The nanobody covers a mixed surface on its target, a bacterial DUF4258 domain-containing protein. Helical residues present arginines, a histidine and a tyrosine, the neighboring strands offer aliphatic and aromatic side chains, and loops add an aspartate, a proline and further rings.

Target sequence: MIKPEELRKLCTDDTIYLTQHYLLRMRERGIKYQDIKTVLLNGDIIEQYEDDTPFPSCLVMGLTISGKFLHVVCGIGNGLIHVITAYYPSLDKFEDDYKTRKGR

Starting nanobody: QVQLVESGGGMVQPGGSLRLSCAASGFTFSSYEMSWVRRAPGKGPEWVSDIEPRDGPAWYADSVKGRFTISRDNAKNTLYLQMNSLKPEDTALYYCARGDPYSNSGYSHWGQGTQVTVSS

This is the structural model for those sequences.
């Protein structure tokens, strides 16, 4: 189970890792690295994925610098935050709070 | 052992429709981004669509937006691609791929592909 204090401790440019593949994908989605970092630093962990491999991961929800809701999925391992994905959530899949999945 | 098995390809006239399936096994399907990638004759791989883990959103190449719809059924461990308004340029071998956010290649596993041929 990932703790918010673990995220805050590792939320630095030297300890956040994002693969080149995902960096390009985030740019195509209009998602900036600084928005991901802001969400990891200040957001709420809304789901835990303890069985994920190679490391446990979680879903963090927060606000971008411009005030949009952003979801960031990340794992913690080997002293790093590994950014798995990021996206702007939609009300097709989430309730009005952007935290609760529909149909659950 | 991770396995991805595509099906649903075939021959179809321009303007027609096909639905591809990818049966997944050997891993927790809902935890992974899944993708469709195609390879036309004499060309390299072309990304078609991604769907994010669990119930996250989908993304499409410009060449297929509005015509193709990716979906997943996490209870059945199956990925789908609904292809409408098919064109001859959609002729390709279509691969199901499992995303790998820890690798610079972006994918960890591939199926064998299913052939889609669009011709009059």
């Amino acid at each position: 189970m990932i703790k918010p204090e673990e995220l805050r401790k590792l939320c630095t440019d030297d300890t956040i890792y994002l693969t080149q593949h995902y960096l390009l994908r985030m740019r195509e989605r209009g998602i900036k690295y600084q928005d991901i970092k802001t969400v990891l630093l200040n957001g709420d962990i809304i789901e835990q994925y303890e069985d994920d491999t190679p490391f446990p991961s979680c879903l963090v929800m927060g606000l971008t610098i411009s005030g949009k809701f952003l979801h960031v999925v990340c794992g913690i391992g080997n002293g790093l935050i590994h950014v798995i994905t990021a996206y702007y959530p939609s009300l097709d899949k989430f309730e009005d709070d952007y935290k609760t999945r529909k149909g659950r | 052992q991770v396995q991805l098995v595509e099906s649903g390809g075939g021959m179809v006239q321009p303007g027609g429709s096909l639905r591809l399936s990818c049966a997944a096994s050997g891993f927790t399907f809902s935890s992974y981004e899944m993708s469709w990638v195609r390879r036309a004759p004499g060309k390299g791989p072309e990304w078609v669509s991604d769907i994010e883990p669990r119930d996250g959103p989908a993304w499409y190449a410009d060449s297929v937006k509005g015509r193709f719809t990716i979906s997943r059924d996490n209870a059945k461990n199956t990925l789908y691609l609904q292809m409408n308004s098919l064109k001859p340029e959609d002729t390709a071998l279509y691969y199901c791929a499992r995303g790998d956010p820890y690798s610079n290649s972006g994918y960890s596993h591939w199926g064998q592909g299913t052939q889609v041929t669009v011709s009059s």

All structures and binding effects here are computed, and none has been measured. Numbering runs sequentially along each chain, without an antibody scheme, and residues belong to the binder unless assigned to the target.

In the starting model, E33 and D50 form salt bridges with target R25, E52 with target R29, and R54 with target D52. CDR2 and CDR3 also lay prolines and aromatic rings against the surface. This design is our first baseline, the design from which each mutant is made and against which it is judged.

We begin with P101L in CDR3, where the proline rests against target Y22 and I84. Placed in the baseline, the change seems strongly unfavorable to predicted binding. The mutant has no reliable docked position. Leucine is bulkier and restrains the backbone less, so either fit or loop shape may suffer.

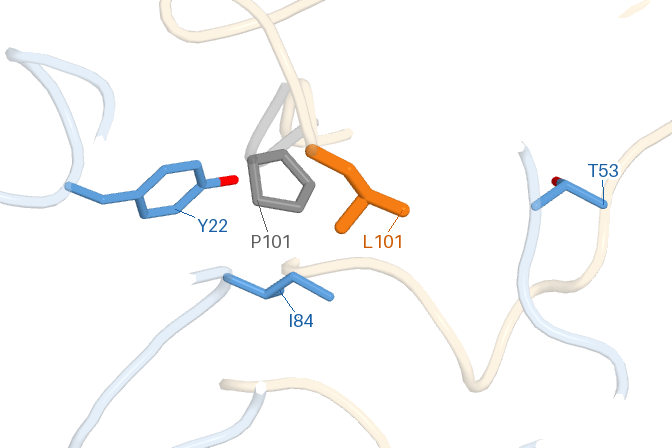
P101L is shown with the old side chain in gray, the new one in orange, and target Y22, T53 and I84 in blue. Each close-up shows one of several predicted models, with close polar atoms joined by dashes; the text follows the consensus of the predictions, so the two can differ.

The next mutant combines D55Q, W59L and Y102M. D55 grazes target K93 and R101, W59 lies against target R29, and Y102 meets target P54, F55 and H82. The computed verdict is strongly unfavorable. The binding pose becomes uncertain, plausibly because both aromatic contacts are removed, though no single change can be blamed.

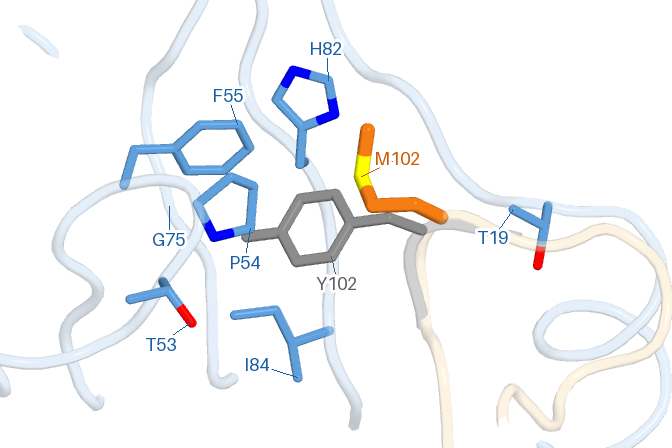
Y102M is shown among target residues including P54, F55, H82 and I84.

S103N replaces a CDR3 serine that only brushes target T19. Predicted affinity stays about level, and the baseline is kept. Asparagine makes the same glancing contact, suggesting that either small polar group suits this spot.

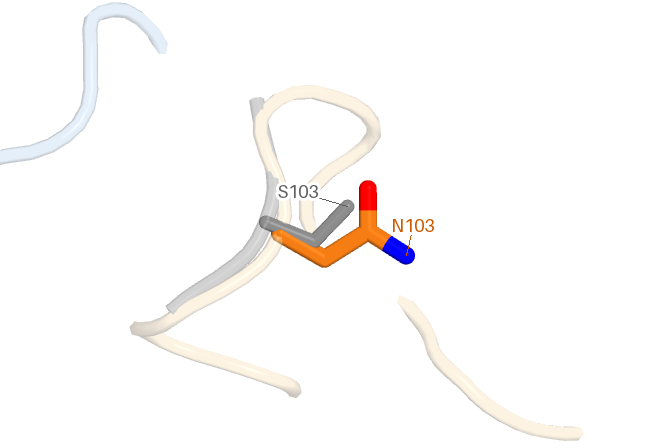
S103N is shown with no target residue near enough to draw.

Y102T alters just the tyrosine lying against target P54, F55 and H82. Modeling suggests a large loss of affinity. No dependable pose emerges, and threonine is probably too short to cover the patch that the ring spans.

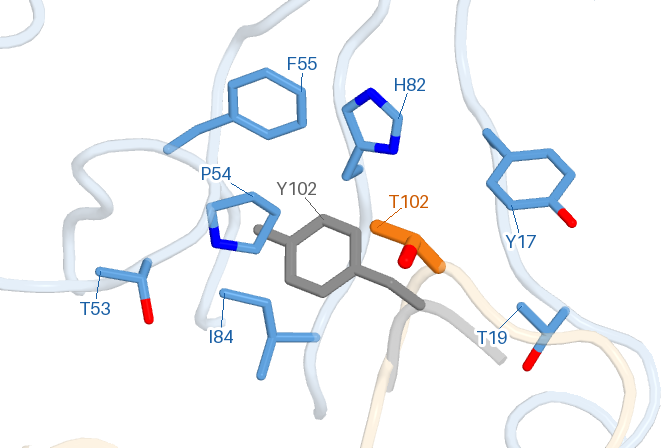
Y102T is shown with nearby target residues including Y17, P54, F55 and H82.

D55S, W59L and S103Y come together. W59 leans on target R29, while D55 skims target K93 and R101 and S103 skims target T19. In the model, the combination seems unfavorable to binding. Its contacts cannot be read reliably. Tryptophan offers an arginine a broad face that leucine lacks, but W59L is not isolated here either.

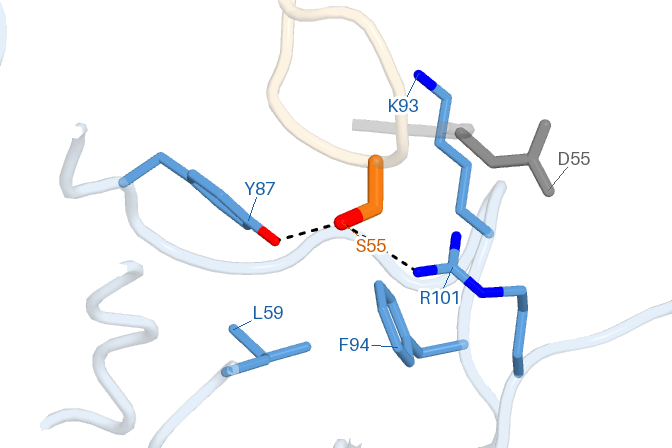
D55S is shown with target L59, Y87, K93, F94 and R101.

Another mutant carries R54G, P101Y and S103K. R54 lies along target Y49 and pairs with target D52, P101 contacts target Y22 and I84, and S103 sits by target T19. The predicted effect is strongly unfavorable. The complex is poorly defined, and both the missing salt bridge and a larger residue replacing the proline could contribute.

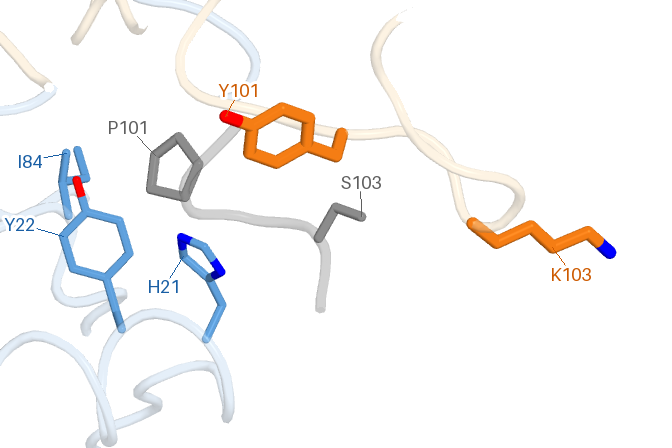
P101Y and S103K are laid onto the earlier pose beside target H21, Y22 and I84.

D55Q alone removes the charge from the aspartate at the edge of target K93 and R101. Computed affinity is roughly maintained, and the baseline stands. Glutamine lightly touches target K93 and R104, W59 gains contact with target Y87, and Y32 loses its hydrogen bond to target T53. The negative charge apparently adds little, despite its basic neighbors.

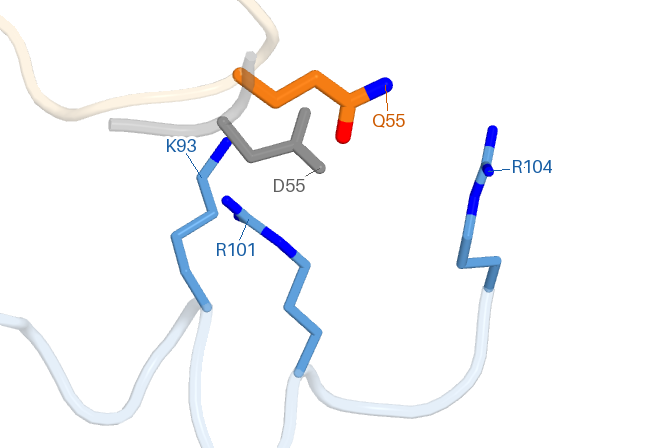
D55Q is shown with target K93, R101 and R104.

Next come E52R, G56Q and G106T. E52 pairs with target R29, hydrogen-bonds to target T85 and rests against target T85 and Y87. G56 just reaches target Y87 and R101, and G106 target H21. Modeling suggests that affinity falls sharply. There is no trustworthy pose, but an arginine facing target R29 could be repelled, and replacing the glycines may add strain.

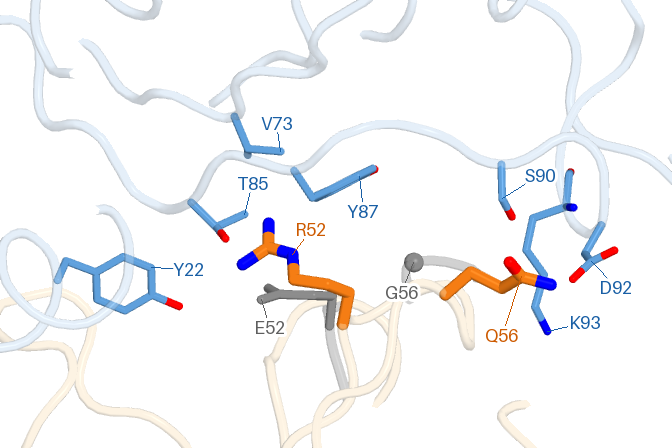
E52R and G56Q are laid onto the earlier pose near target residues including Y22, T85 and Y87.

N104D changes an asparagine that hydrogen-bonds to the backbone of target Q20. It seems inconsequential for predicted binding and is not carried forward. Aspartate loses the bond and only grazes target Y17, T19, Q20 and H21, so that bond probably contributes little.

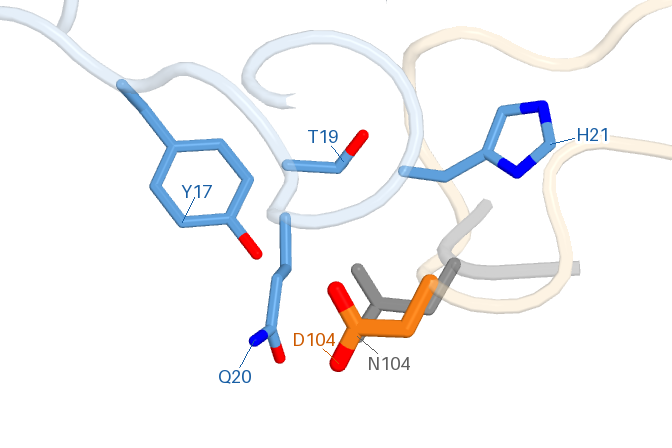
N104D is shown with target Y17, T19, Q20 and H21.

D55F, P57V and S103N are made together. D55 lightly contacts target K93 and R101, P57 sits on target Y87, and S103 brushes target T19. The computed call is favorable, and this mutant becomes the baseline. F55 nestles against target L59, Y87, F94 and R101, while V57 and N103 keep their predecessors' contacts. W59 also reaches target Y87, although S31 and Y32 lose their hydrogen bonds to target D52 and T53, and E52 its salt bridge with target R29. Burying a ring in a largely nonpolar patch may outweigh those losses. S103N was neutral alone, which points toward the CDR2 changes without separating them.

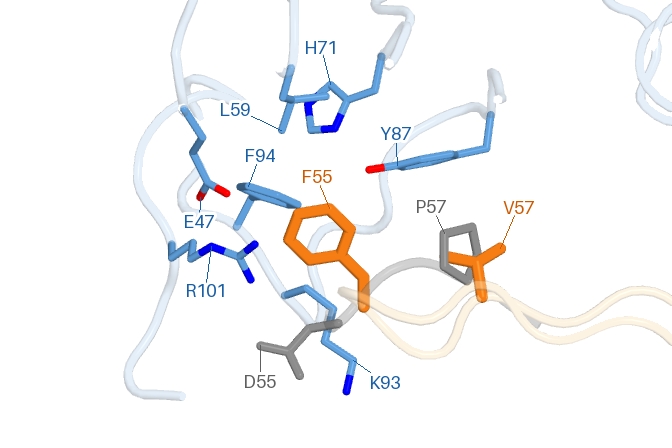
D55F and P57V are shown among target residues including L59, Y87, F94 and R101.

G99D adds an acidic side chain where a CDR3 glycine scarcely meets target Y22. Predicted affinity holds near that of the new baseline, so glycine stays. Aspartate hydrogen-bonds to target H21, contacts target Y22 and forms a salt bridge with target R25. Hydrogen bonds also appear from E33 to target T85, and from S35 and Y107 to target R25. The added contacts do not explain the flat result, though the cost of stripping water from the carboxylate might offset them.

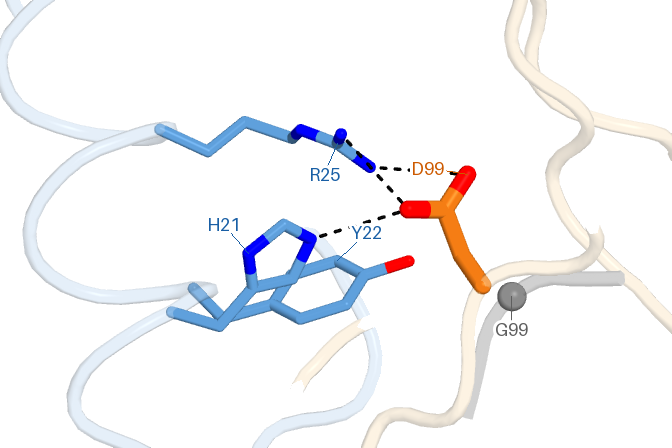
G99D is shown with target H21, Y22 and R25.

The following mutant has E33R, V57I and G106A. In this baseline, E33 hydrogen-bonds to target Y22 and pairs with target R29, V57 rests on target Y87, and G106 skims target H21 and Y22. Modeling indicates a large drop in affinity. The binder cannot be placed with confidence. Reversing a charge beside the target's arginines is a plausible cause, though it is not separated from the other changes.

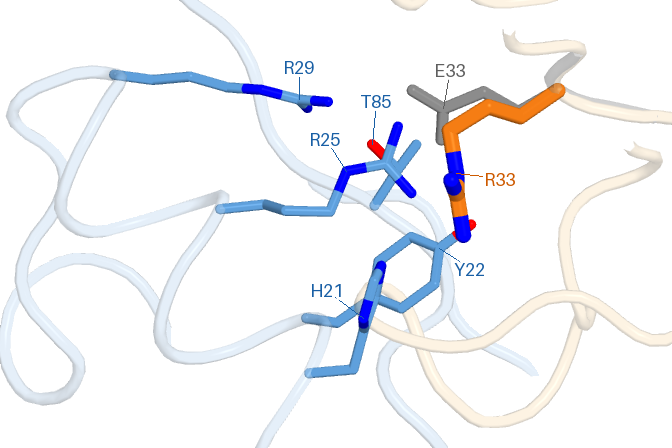
E33R is laid onto the earlier pose with target H21, Y22, R25, R29 and T85.

S35G, G99R and Y102R replace, respectively, a serine with no stable target contact, the glycine near target Y22, and the ring against target P54, F55 and H82. Together they seem strongly unfavorable in the prediction. The docking is unresolved. Positive charge near target R25 and loss of the tyrosine could each be responsible.

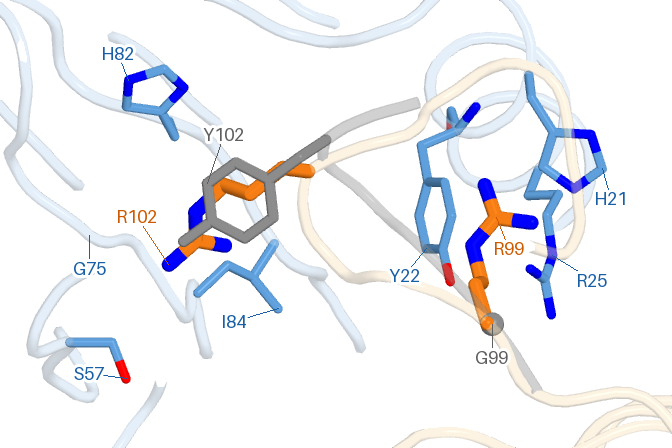
Y102R and G99R are laid onto the earlier pose near target residues including Y22, R25, H82 and I84.

P53G removes a CDR2 proline that has no lasting contact with the target. The predicted effect is favorable, and the change joins the baseline. Glycine makes no steady contact either, but S31 regains its hydrogen bond to target D52, and E52 settles against target Y87. The benefit is presumably indirect, with a freer backbone letting nearby residues seat better.

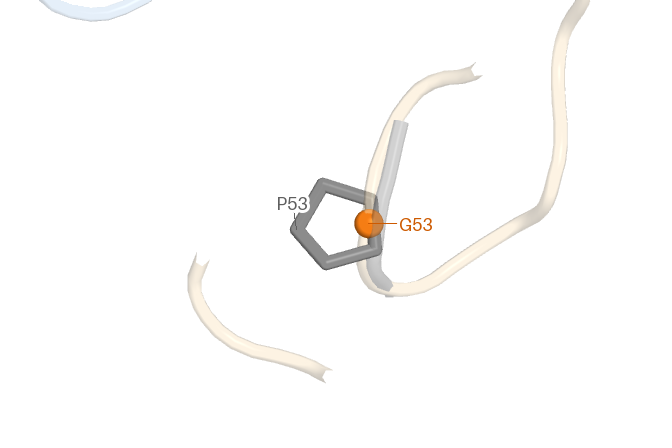
P53G is shown with no target residue within drawing range.

Y102S puts a small polar residue in place of the ring covering target P54, F55 and H82. Predicted affinity decreases greatly relative to the baseline. Serine makes a backbone hydrogen bond to target Y17 but keeps none of the packing. As with threonine, a hydroxyl apparently cannot stand in for the ring.

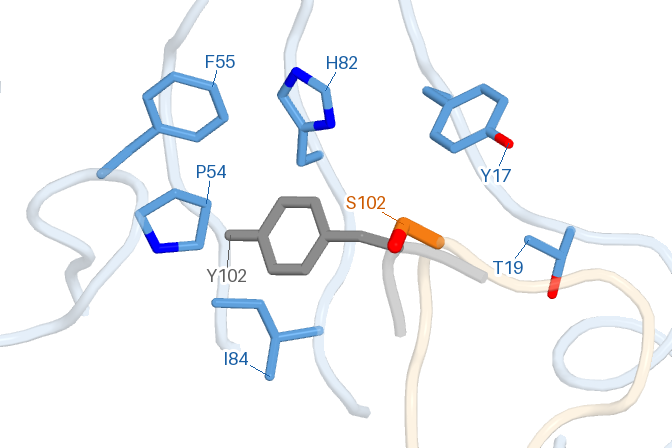
Y102S is shown with target Y17, T19, P54, F55, H82 and I84.

G106R replaces the CDR3 glycine that grazes target H21 and Y22. Modeling suggests that the binder gains affinity, and this mutant becomes the baseline. Arginine lies against target H21, and its backbone hydrogen-bonds to target R25. E33 gains a salt bridge with target R25 and contact with target T85 while losing its hydrogen bond to target Y22. W47 leaves target R25, and Y107 leaves target H21. The new positive charge sits close to target R25, but the packing and the binder's nearby carboxylates may compensate.

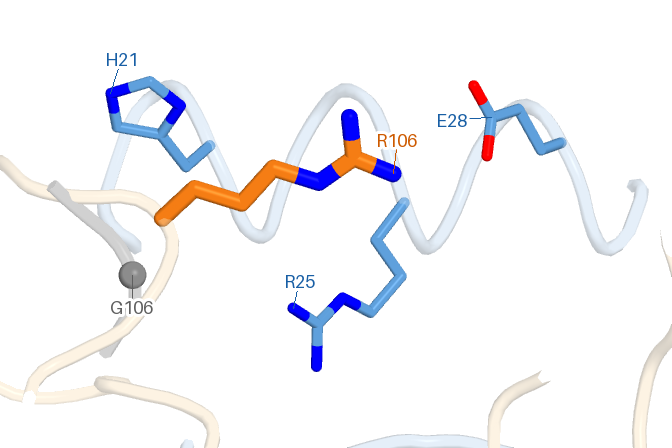
G106R is shown with target H21, R25 and E28.

Y102W enlarges the tyrosine, which now contacts target P54 and I84 and hydrogen-bonds through its backbone to target Y17. The change seems unfavorable to predicted binding, so tyrosine stays. Tryptophan keeps those contacts and adds target F55 and H82, leaving the loss unexplained by contacts alone. The larger ring may fit only with some strain.

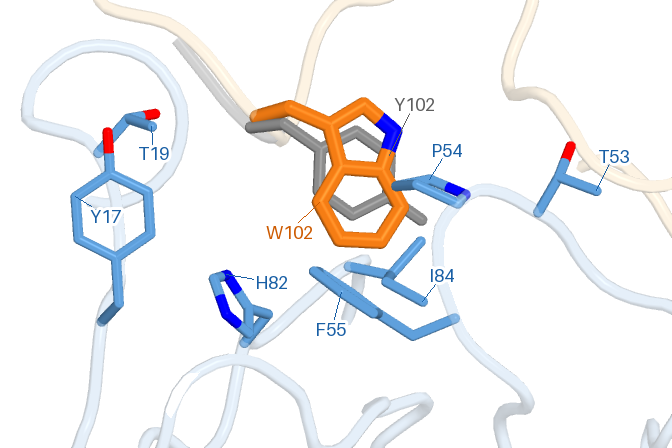
Y102W is shown among target residues including Y17, P54, F55, H82 and I84.

The best design overall carries P53G, D55F, P57V, S103N and G106R. It has a confidently modeled interface and is predicted to bind far better than the start.

Final nanobody: QVQLVESGGGMVQPGGSLRLSCAASGFTFSSYEMSWVRRAPGKGPEWVSDIEGRFGVAWYADSVKGRFTISRDNAKNTLYLQMNSLKPEDTALYYCARGDPYNNSRYSHWGQGTQVTVSS

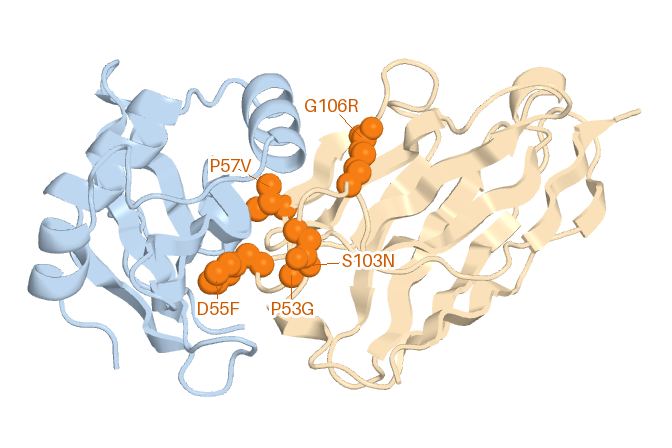
The final complex is shown with the target in pale blue, the binder in pale orange, and side chains that differ from the start as orange spheres.

For this target, the predictions favor acidic residues facing the helical arginines, with well-fitted nonpolar contacts around them. E33 and D50 pair with target R25 and R29, while R54 and S31 engage target D52. In CDR2, the favored design places aromatic F55 against target L59, K93, F94 and R101, sets E52, V57 and W59 on target Y87, and has a flexible glycine at 53. In CDR3, the models prefer compact proline at 101 against target Y22 and I84, tyrosine at 102 against target P54 and I84, and arginine over glycine at 106 beside target H21.

The predictions argue against a bulkier residue at 101 and against either shrinking or enlarging the tyrosine at 102. Arginine at 33, 52 or 99 and loss of R54 or W59 also look risky, although that evidence comes only from combined changes. The polar substitutions tried alone at 55, 99, 103 and 104 leave predicted binding about the same, even when they add hydrogen bonds.